# Fitting a minibinder to a DUF1795 protein

The target is a DUF1795 domain-containing protein from a Flavobacteriaceae bacterium. Its binding site spans a set of strands, the neighbouring loops and part of a helix, mixing aromatic and aliphatic side chains with charged ones.

Target sequence: MKTINLNNIIQFQIPENWISEQDEDFTLFYEDSPDSATLRVQTLLFSVQNIEQIIQQKLAESSTIALENGLPCAFKREQSKENGETLEIDFWDITIPISDTQIAICCFSYTILAEQASQEHFIQEREMINHAICHADFFQAK

Starting binder, a helical minibinder of 74 residues: MQDLSPRQYQVLYNWLPKDQRADLLREVREAVAAKGGAASPEERAILASLERYAARLAGMSPSEQRAYGYKLRR

Backbone model:
């Protein structure tokens, strides 16, 4: 396992043989293999009023996962049809209080074909990703 | 207006619940309108970019909006 730090907001573990790559506002993580699936991560630091109301709305629309550090994670698993294919997408949406005026979000997504959901490799990979997110360290802005 | 790029405003818009998206767009419109000719090119670009993005999303289901916002189309 190796440690990934994204923008001094989140630190988490991925397998050492996974590749990390920057694509615009996403950081991509994937195994170096022909048919690998991709974990996408996006972070943003911003200010908004009514953050508690927004968090409650997001949690009400999703499953709640309790992170090891006690922060709630809004989790969704959905299917989406794209060009005759059915995708299954996992979303982890995490809100991190940084200061009295700023909030960070950290949004993970993991996409497979729906037909791959029963394959042991992807079942194990989803479990590993969920474990890594649940045990991630979250940092306040310096 | 916050110190965010046009793309970062799109990310925030996409992340917000539906009712909060209208509030964000209104806030940006009012901020630019209040400055009139004193609004910077970047401030005007933020508004234009956000209006196009909001219009694009308006024709989509919630699931489609999430897929589009995370660039999950193949």
């Amino acid at each position: 396992m190796k440690t990934i730090n994204l923008n001094n907001i989140i630190q988490f573990q991925i397998p050492e043989n996974w590749i990390s790559e920057q694509d615009e506002d996403f950081t991509l993580f994937y195994e170096d293999s022909p048919d690998s699936a991709t974990l996408r991560v996006q972070t943003l630091l911003f200010s908004v009023q009514n953050i508690e109301q927004i968090i409650q709305q997001k949690l009400a629309e999703s499953s709640t996962i309790a992170l090891e550090n006690g922060l709630p994670c809004a989790f969704k698993r959905e299917q989406s049809k794209e060009n005759g294919e059915t995708l299954e997408i996992d979303f982890w949406d995490i809100t991190i209080p940084i200061s009295d005026t700023q909030i960070a979000i950290c949004c993970f997504s993991y996409t497979i074909l729906a037909e791959q959901a029963s394959q042991e490799h992807f079942i194990q990979e989803r479990e590993m990703i969920n474990h890594a997110i649940c045990h991630a360290d979250f940092f306040q802005a310096k | 207006m916050q110190d965010l790029s046009p793309r970062q405003y799109q990310v925030l818009y996409n992340w917000l619940p539906k009712d909060q998206r209208a509030d964000l767009l209104r806030e940006v419109r009012e901020a630019v309108a209040a400055k009139g000719g004193a609004a910077s090119p970047e401030e005007r670009a933020i508004l234009a970019s956000l209006e196009r993005y909001a219009a694009r999303l308006a024709g989509m289901s919630p699931s489609e909006q999430r897929a589009y916002g995370y660039k999950l189309r193949r």

Every structure here, and every gain, loss or tie, is a computational estimate rather than a measurement. Each trial makes replacements in the template, meaning the best design so far, and is compared with it.

## Where the binder meets the strands and helix

Trial 1 makes I46V+R66Q+Y70F, and is predicted to match the template. Binder position 46 has no steady contact in either form. Q66 gives up a salt bridge to the target's E78 but also escapes the like charge of K76, which may even out. F70 rests against the same target residues as the tyrosine (F26, F91 and C107), so the hydroxyl looks dispensable here. The template stays.

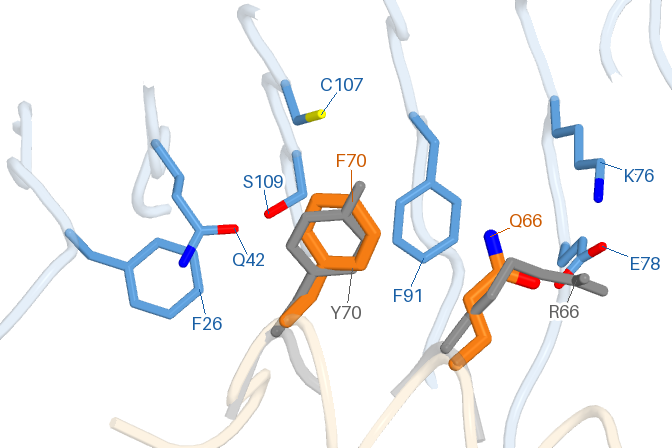
Y70F and R66Q near target F26, K76, E78, F91 and C107, with old side chains in gray, new ones in orange and target residues in blue. In every panel, a dashed line is a polar contact in that particular model; only those that persist from model to model count as bonds in the text.

Carrying D19T, the modelled complex in trial 2 appears about as stable as the template, which is kept. The aspartate only grazes the target's Q53 and Q57, and the threonine grazes just Q57. Elsewhere, the binder's R73 loses its salt bridge to target E82 at no evident cost.

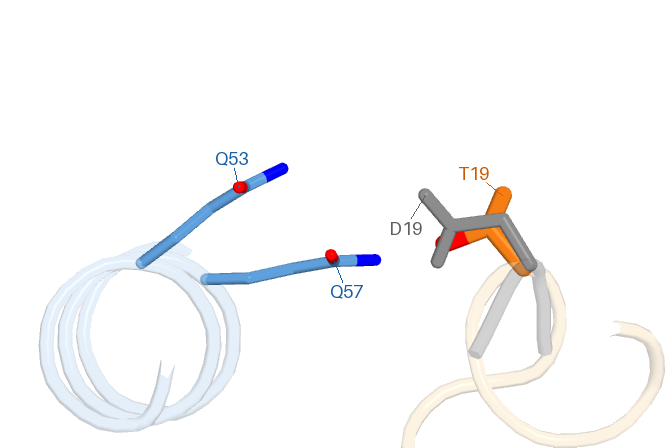
D19T beside target Q53 and Q57.

The R7E+D19R+Y70V variant of trial 3 shows greatly reduced predicted binding, with no reliable placement on the target. R7 had paired with the target's D25, where glutamate would put acid against acid. Valine also offers the target's F26 and F91 much less surface than Y70 does. Either could matter, and D19R cannot be excluded.

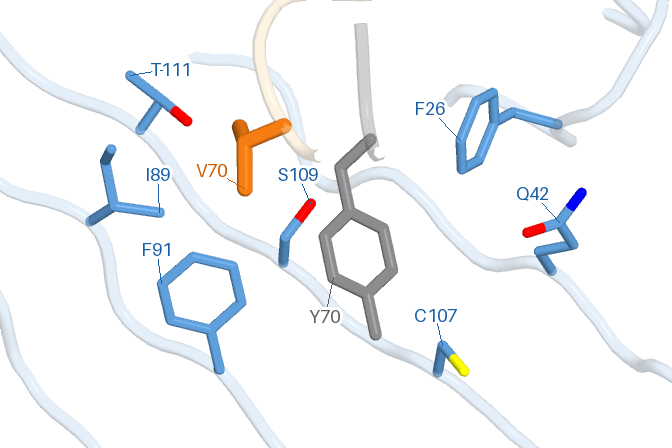
Y70V among target F26, F91, C107 and S109.

## Helix 1 and its flanking loops

If L16V+P17M+Q20K is made, as in trial 4, the binder is expected to bind far worse, and it finds no convincing pose. L16 had lightly touched the target's V48 and I54, P17 had rested on I54 and Q57, and Q20 on I54. Proline restricts the backbone, so removing it may loosen the turn that presents these residues, though the three replacements cannot be separated.

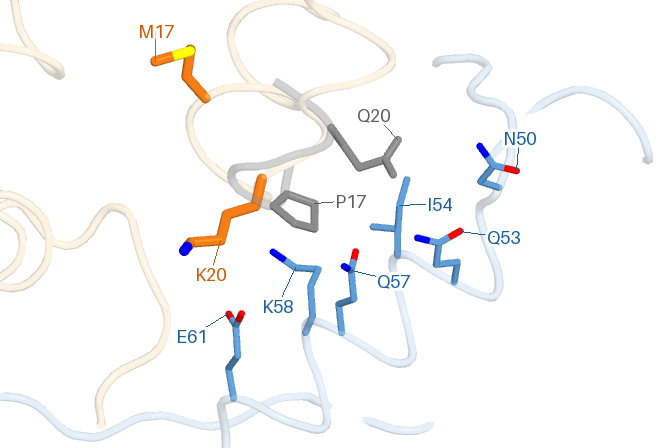
Q20K and P17M laid onto the earlier pose, near target N50, Q53, I54 and Q57.

Computed for L4V in trial 5: much weaker binding, again without a dependable pose. L4 only brushes the target's L44, L45 and F46, so its contacts do not explain so large a loss. The shorter, branched valine may suit the approach to helix 1 poorly.

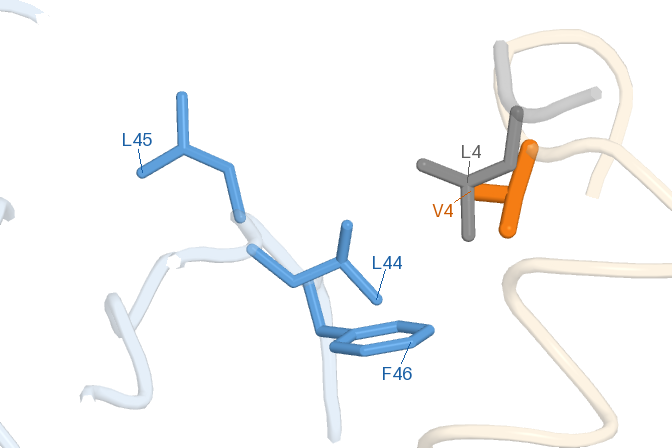
L4V next to target L44, L45 and F46.

Trial 6 makes W15Y, which is predicted to outperform the template and replaces it. The tryptophan lay against the target's F46, I54, K58 and I105, with a hydrogen bond to D93 and a backbone one to K58. Tyrosine keeps the packing on I54, K58 and I105, adds D93 and C107, and hydrogen-bonds to T95 instead.

It leaves target F46, which the binder's L4 and V11 now engage, while L16 settles on target I54. The slimmer ring seems to let its neighbours sit closer, outweighing contacts lost by the binder's R66 and R73.

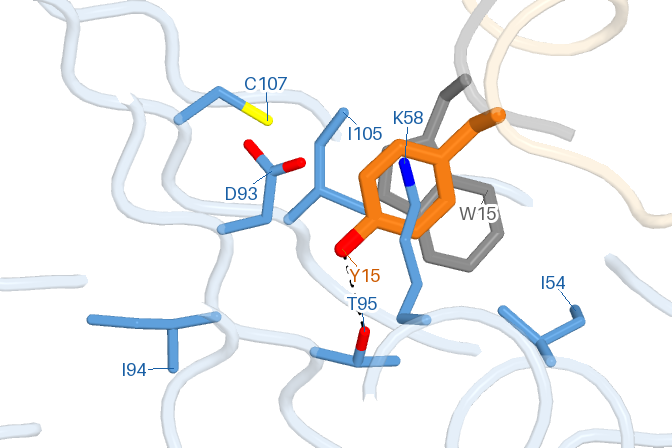
W15Y among target I54, K58, D93, T95, I105 and C107.

## The C-terminal tail and the site around position 15

Carrying N14Q+Y68F+Y70M, the modelled complex in trial 7 appears more stable, and it becomes the template. Binder positions 14 and 68 make no steady contact before or after. M70 keeps the tyrosine's packing on the target's F26 and F91 but lets go of S109; methionine's flexible, nonpolar chain is generally a good partner for aromatic rings.

The binder's R66 also switches its salt bridge from target E78 to D93 and regains F91, although it now lies near the positive K58. No single replacement can take the credit.

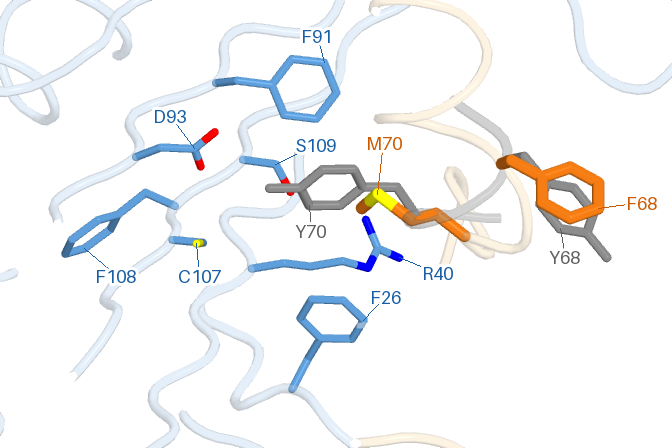
Y70M and Y68F, with target F26, F91, C107 and S109.

The P17K+R73S+R74E variant of trial 8 shows far poorer predicted binding and cannot be placed with confidence. P17 had nestled against the target's Q53, I54 and Q57. R73 had paired with target E85 and leaned on L87, while R74 lay on L28 and Y30 and hydrogen-bonded to S36 and T38. Serine lacks arginine's reach and glutamate reverses its charge, so the tail plausibly loses its hold, though the proline may contribute too.

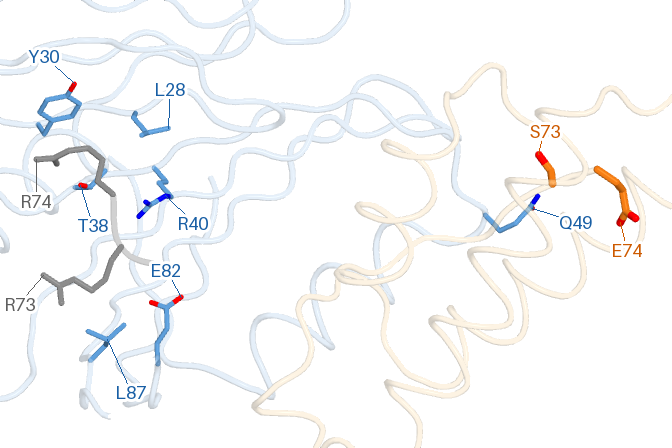
R73S and R74E laid onto the earlier pose, near target L28, Y30, T38, E82 and L87.

With Y15F, in trial 9, the binder is expected to bind worse. Phenylalanine still packs on the target's K58, D93, I105 and C107, but loses I54 and has no hydroxyl for T95. The binder's L4 and V11 also leave target F46, and new contacts, including hydrogen bonds to target K58 and Q57, do not compensate. Since only the hydroxyl is removed, it probably helps seat the ring. Y15 stays.

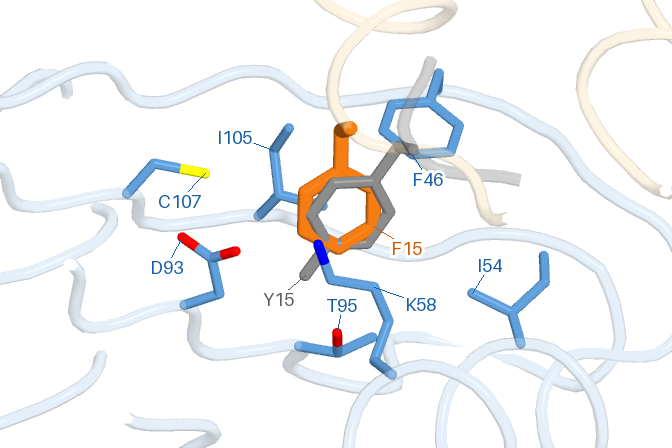
Y15F among target I54, K58, D93, T95, I105 and C107.

Computed for Q8L+D19E+R66E in trial 10: far weaker binding, with no trustworthy pose. Q8 had packed on the target's L44, and D19 by now hydrogen-bonds to Q53. The clearest suspect is R66E, which swaps a salt bridge to target D93 for likely repulsion, but it is not tested alone.

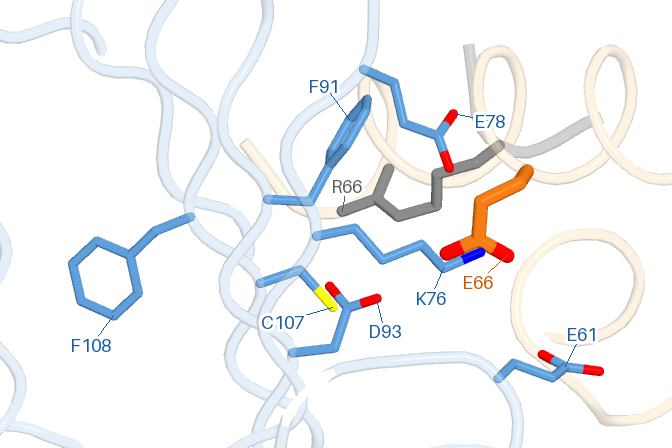
R66E laid onto the earlier pose, near target K76, E78, F91 and D93.

Trial 11 makes Y15L, and is predicted to fall far short of the template, leaving the pose unresolved. Leucine is hydrophobic, but it has neither the flat ring that spans the target's I54, K58, I105 and C107 nor a group to bond with T95. Together with the milder loss for phenylalanine, this suggests that both ring and hydroxyl count.

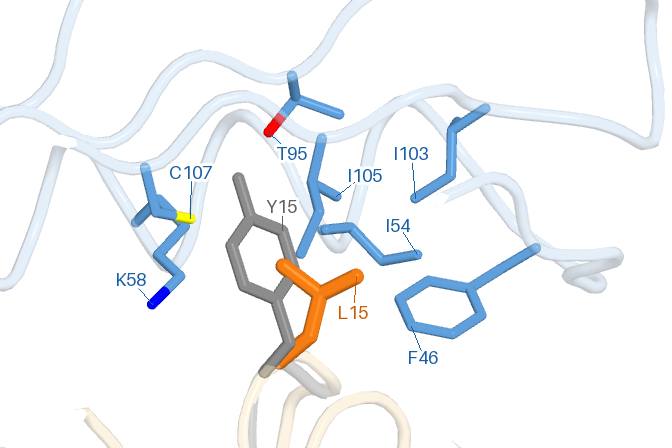
Y15L laid onto the earlier pose, near target I54, K58, T95, I105 and C107.

## The two ends of the interface

Carrying Q8R+L12I+P17I, the modelled complex in trial 12 appears much less stable, and no clear pose emerges. The original residues covered the target's L44, F46 and the Q53, I54 and Q57 patch, respectively. Arginine brings charge to a nonpolar contact, and isoleucine branches close to the backbone, which may strain the helix or the turn. Every variant lacking P17 has fared badly, but always with other replacements present.

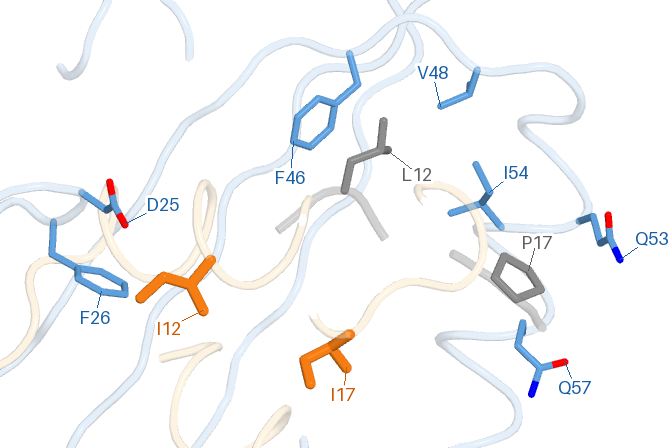
P17I and L12I laid onto the earlier pose, near target F46, Q53, I54 and Q57.

The Y15W+F68Y+M70Y variant of trial 13 shows sharply reduced predicted binding, and its pose shifts. It restores the starting sequence except for Q14. W15 returns to the target's F46 and bonds to D93 instead of T95, while binder L4 and V11 lose F46 and L16 loses I54, mirroring trial 6. Position 68 still makes no steady contact. Y70 adds target C107 and S109, and salt bridges to target E24 and E78 return, yet these do not rescue the design.

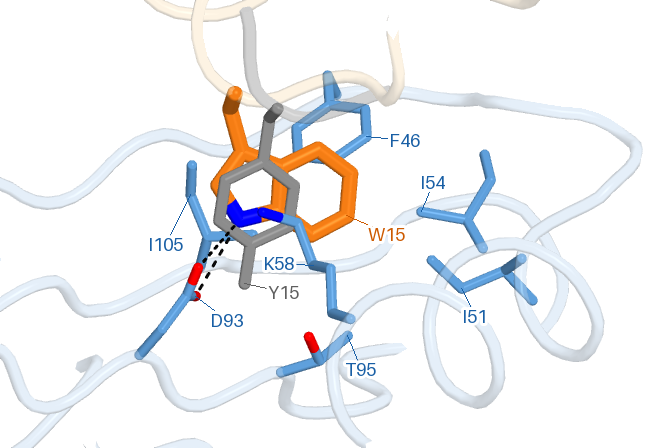
Y15W among target F46, I51, I54, K58, D93 and I105.

If Q2H+V11M+R66Q is made, as in trial 14, the binder is expected to bind far worse. H2 still touches the target's S47 but loses the hydrogen bond to its backbone. M11 trades target F46 for C107, and binder L4 leaves F46 as well. Q66 gives up target D93 and F91, merely skimming K76. R66Q was tolerated in trial 1, when the arginine paired with E78, so either its role has grown or the other replacements do the damage.

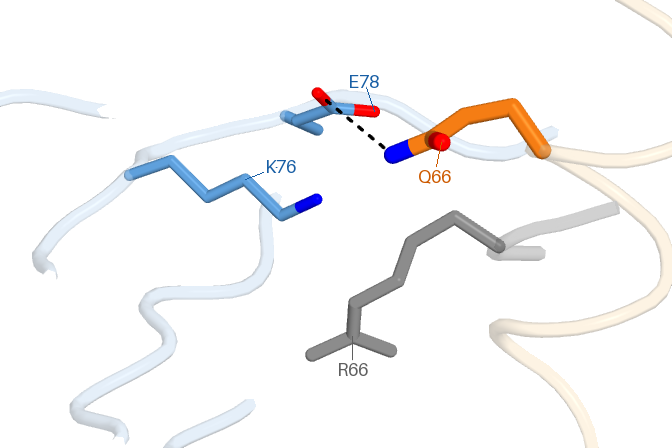
R66Q near target K76 and E78, with the old binder laid onto the new pose.

Computed for R74F in trial 15: much weaker binding, in a shifted pose. The phenylalanine abandons the arginine's place on the target's L28 and Y30, along with its hydrogen bonds to S36 and T38, and moves to E82, L87 and I89. The tail finds other contacts, but binder V11 loses target Q42 and F46, and Y15 loses D93. R74 therefore seems to help hold the whole binder in register.

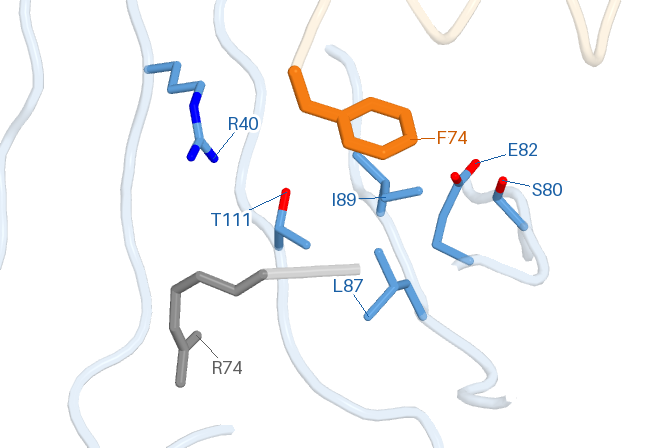
R74F near target E82, L87 and I89, with the old binder laid onto the new pose.

## Helix 1, helix 4 and the tail

Trial 16 makes V11I+L12A+A67L, which is predicted to outperform the template and is carried forward. I11 keeps the target's Q42 and L44 but leaves F46, which the small A12 still touches. L67 only brushes target S80 and F91, much as alanine brushed F91. Meanwhile, binder L16 gains target F46 and Q20 gains N50. Trimming position 12 may make room for this repacking, but that is an inference from a combined change.

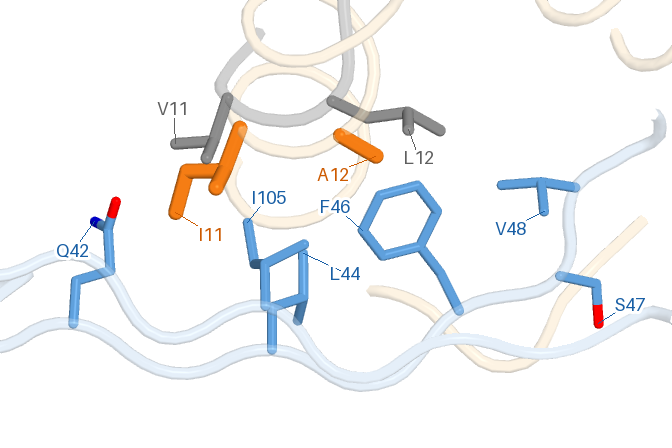
V11I and L12A against target Q42, L44 and F46.

Carrying Y15E+M70Q+L72A, the modelled complex in trial 17 appears far less stable, with no credible pose. Glutamate replaces the binder's ring with a negative charge near the target's D93. Glutamine makes the contact with target F26 more polar, and alanine is probably too short to cover E82, L87 and I89 as L72 does. All three could contribute.

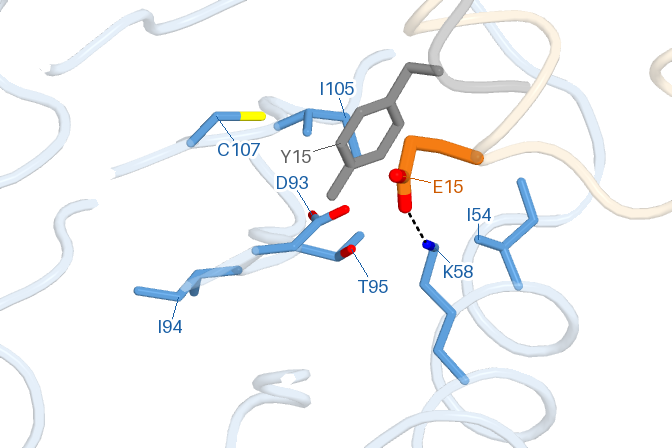
Y15E among target I54, K58, D93, T95 and I105.

The S63N variant of trial 18 shows essentially unchanged predicted binding, so the template stands. Serine just reaches the target's E78, and asparagine grazes both K76 and E78, as suits a position on the rim. Small contact changes at binder Y15, P17 and L67 have no clear net effect.

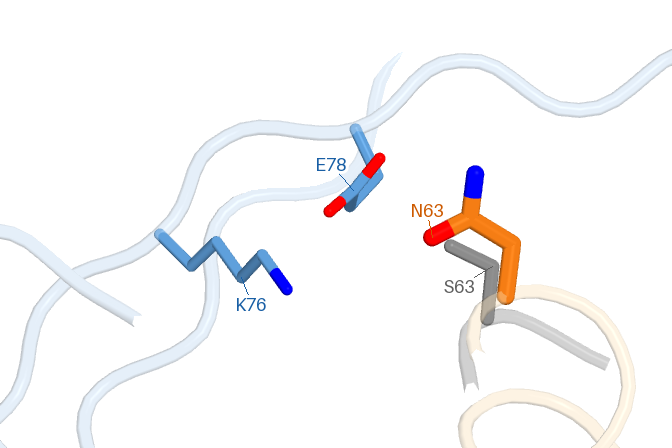
S63N beside target K76 and E78.

## What this target wants

The best design is the one from trial 16. It carries V11I+L12A+N14Q+W15Y+A67L+Y68F+Y70M, has a confidently modelled interface, and is predicted to bind far better than the start.

Final sequence: MQDLSPRQYQIAYQYLPKDQRADLLREVREAVAAKGGAASPEERAILASLERYAARLAGMSPSEQRLFGMKLRR

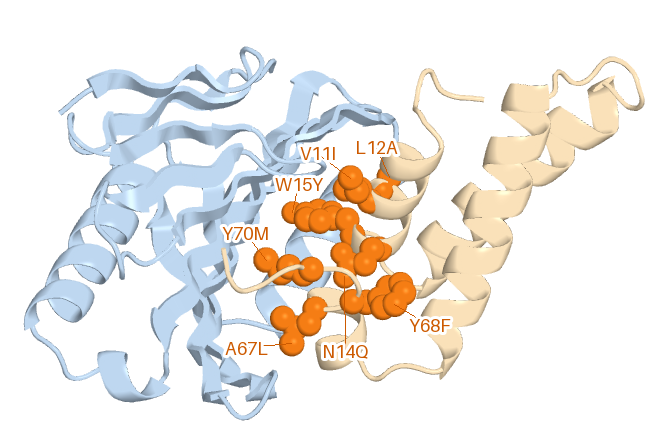
The final complex, with the target in pale blue, the binder in pale orange and side chains that differ from the start as orange spheres.

The predictions most clearly favor three binder residues, each tested alone. Position 15 wants tyrosine, with its ring against the target's I54, K58, I105 and C107 and a hydrogen bond to T95. Position 74 wants arginine, lying on target L28 and Y30 and bonding to S36 and T38. Position 4 prefers leucine to valine.

Evidence from combined replacements is less direct. It favors the binder's I11, A12 and L16 over the target's Q42, L44 and F46 surface, P17 against the target's helix, methionine at 70 beside target F26, and leucine at 72 on target L87 and I89. The binder's R7, R66 and R73 suit the target's acidic D25, D93 and E85.

The predictions argue against acids facing those acidic residues, a larger ring or no ring at position 15, and phenylalanine in place of R74. Lightly touching positions can be forgiving, as D19T and S63N suggest, but L4V warns that a light contact does not guarantee freedom to change.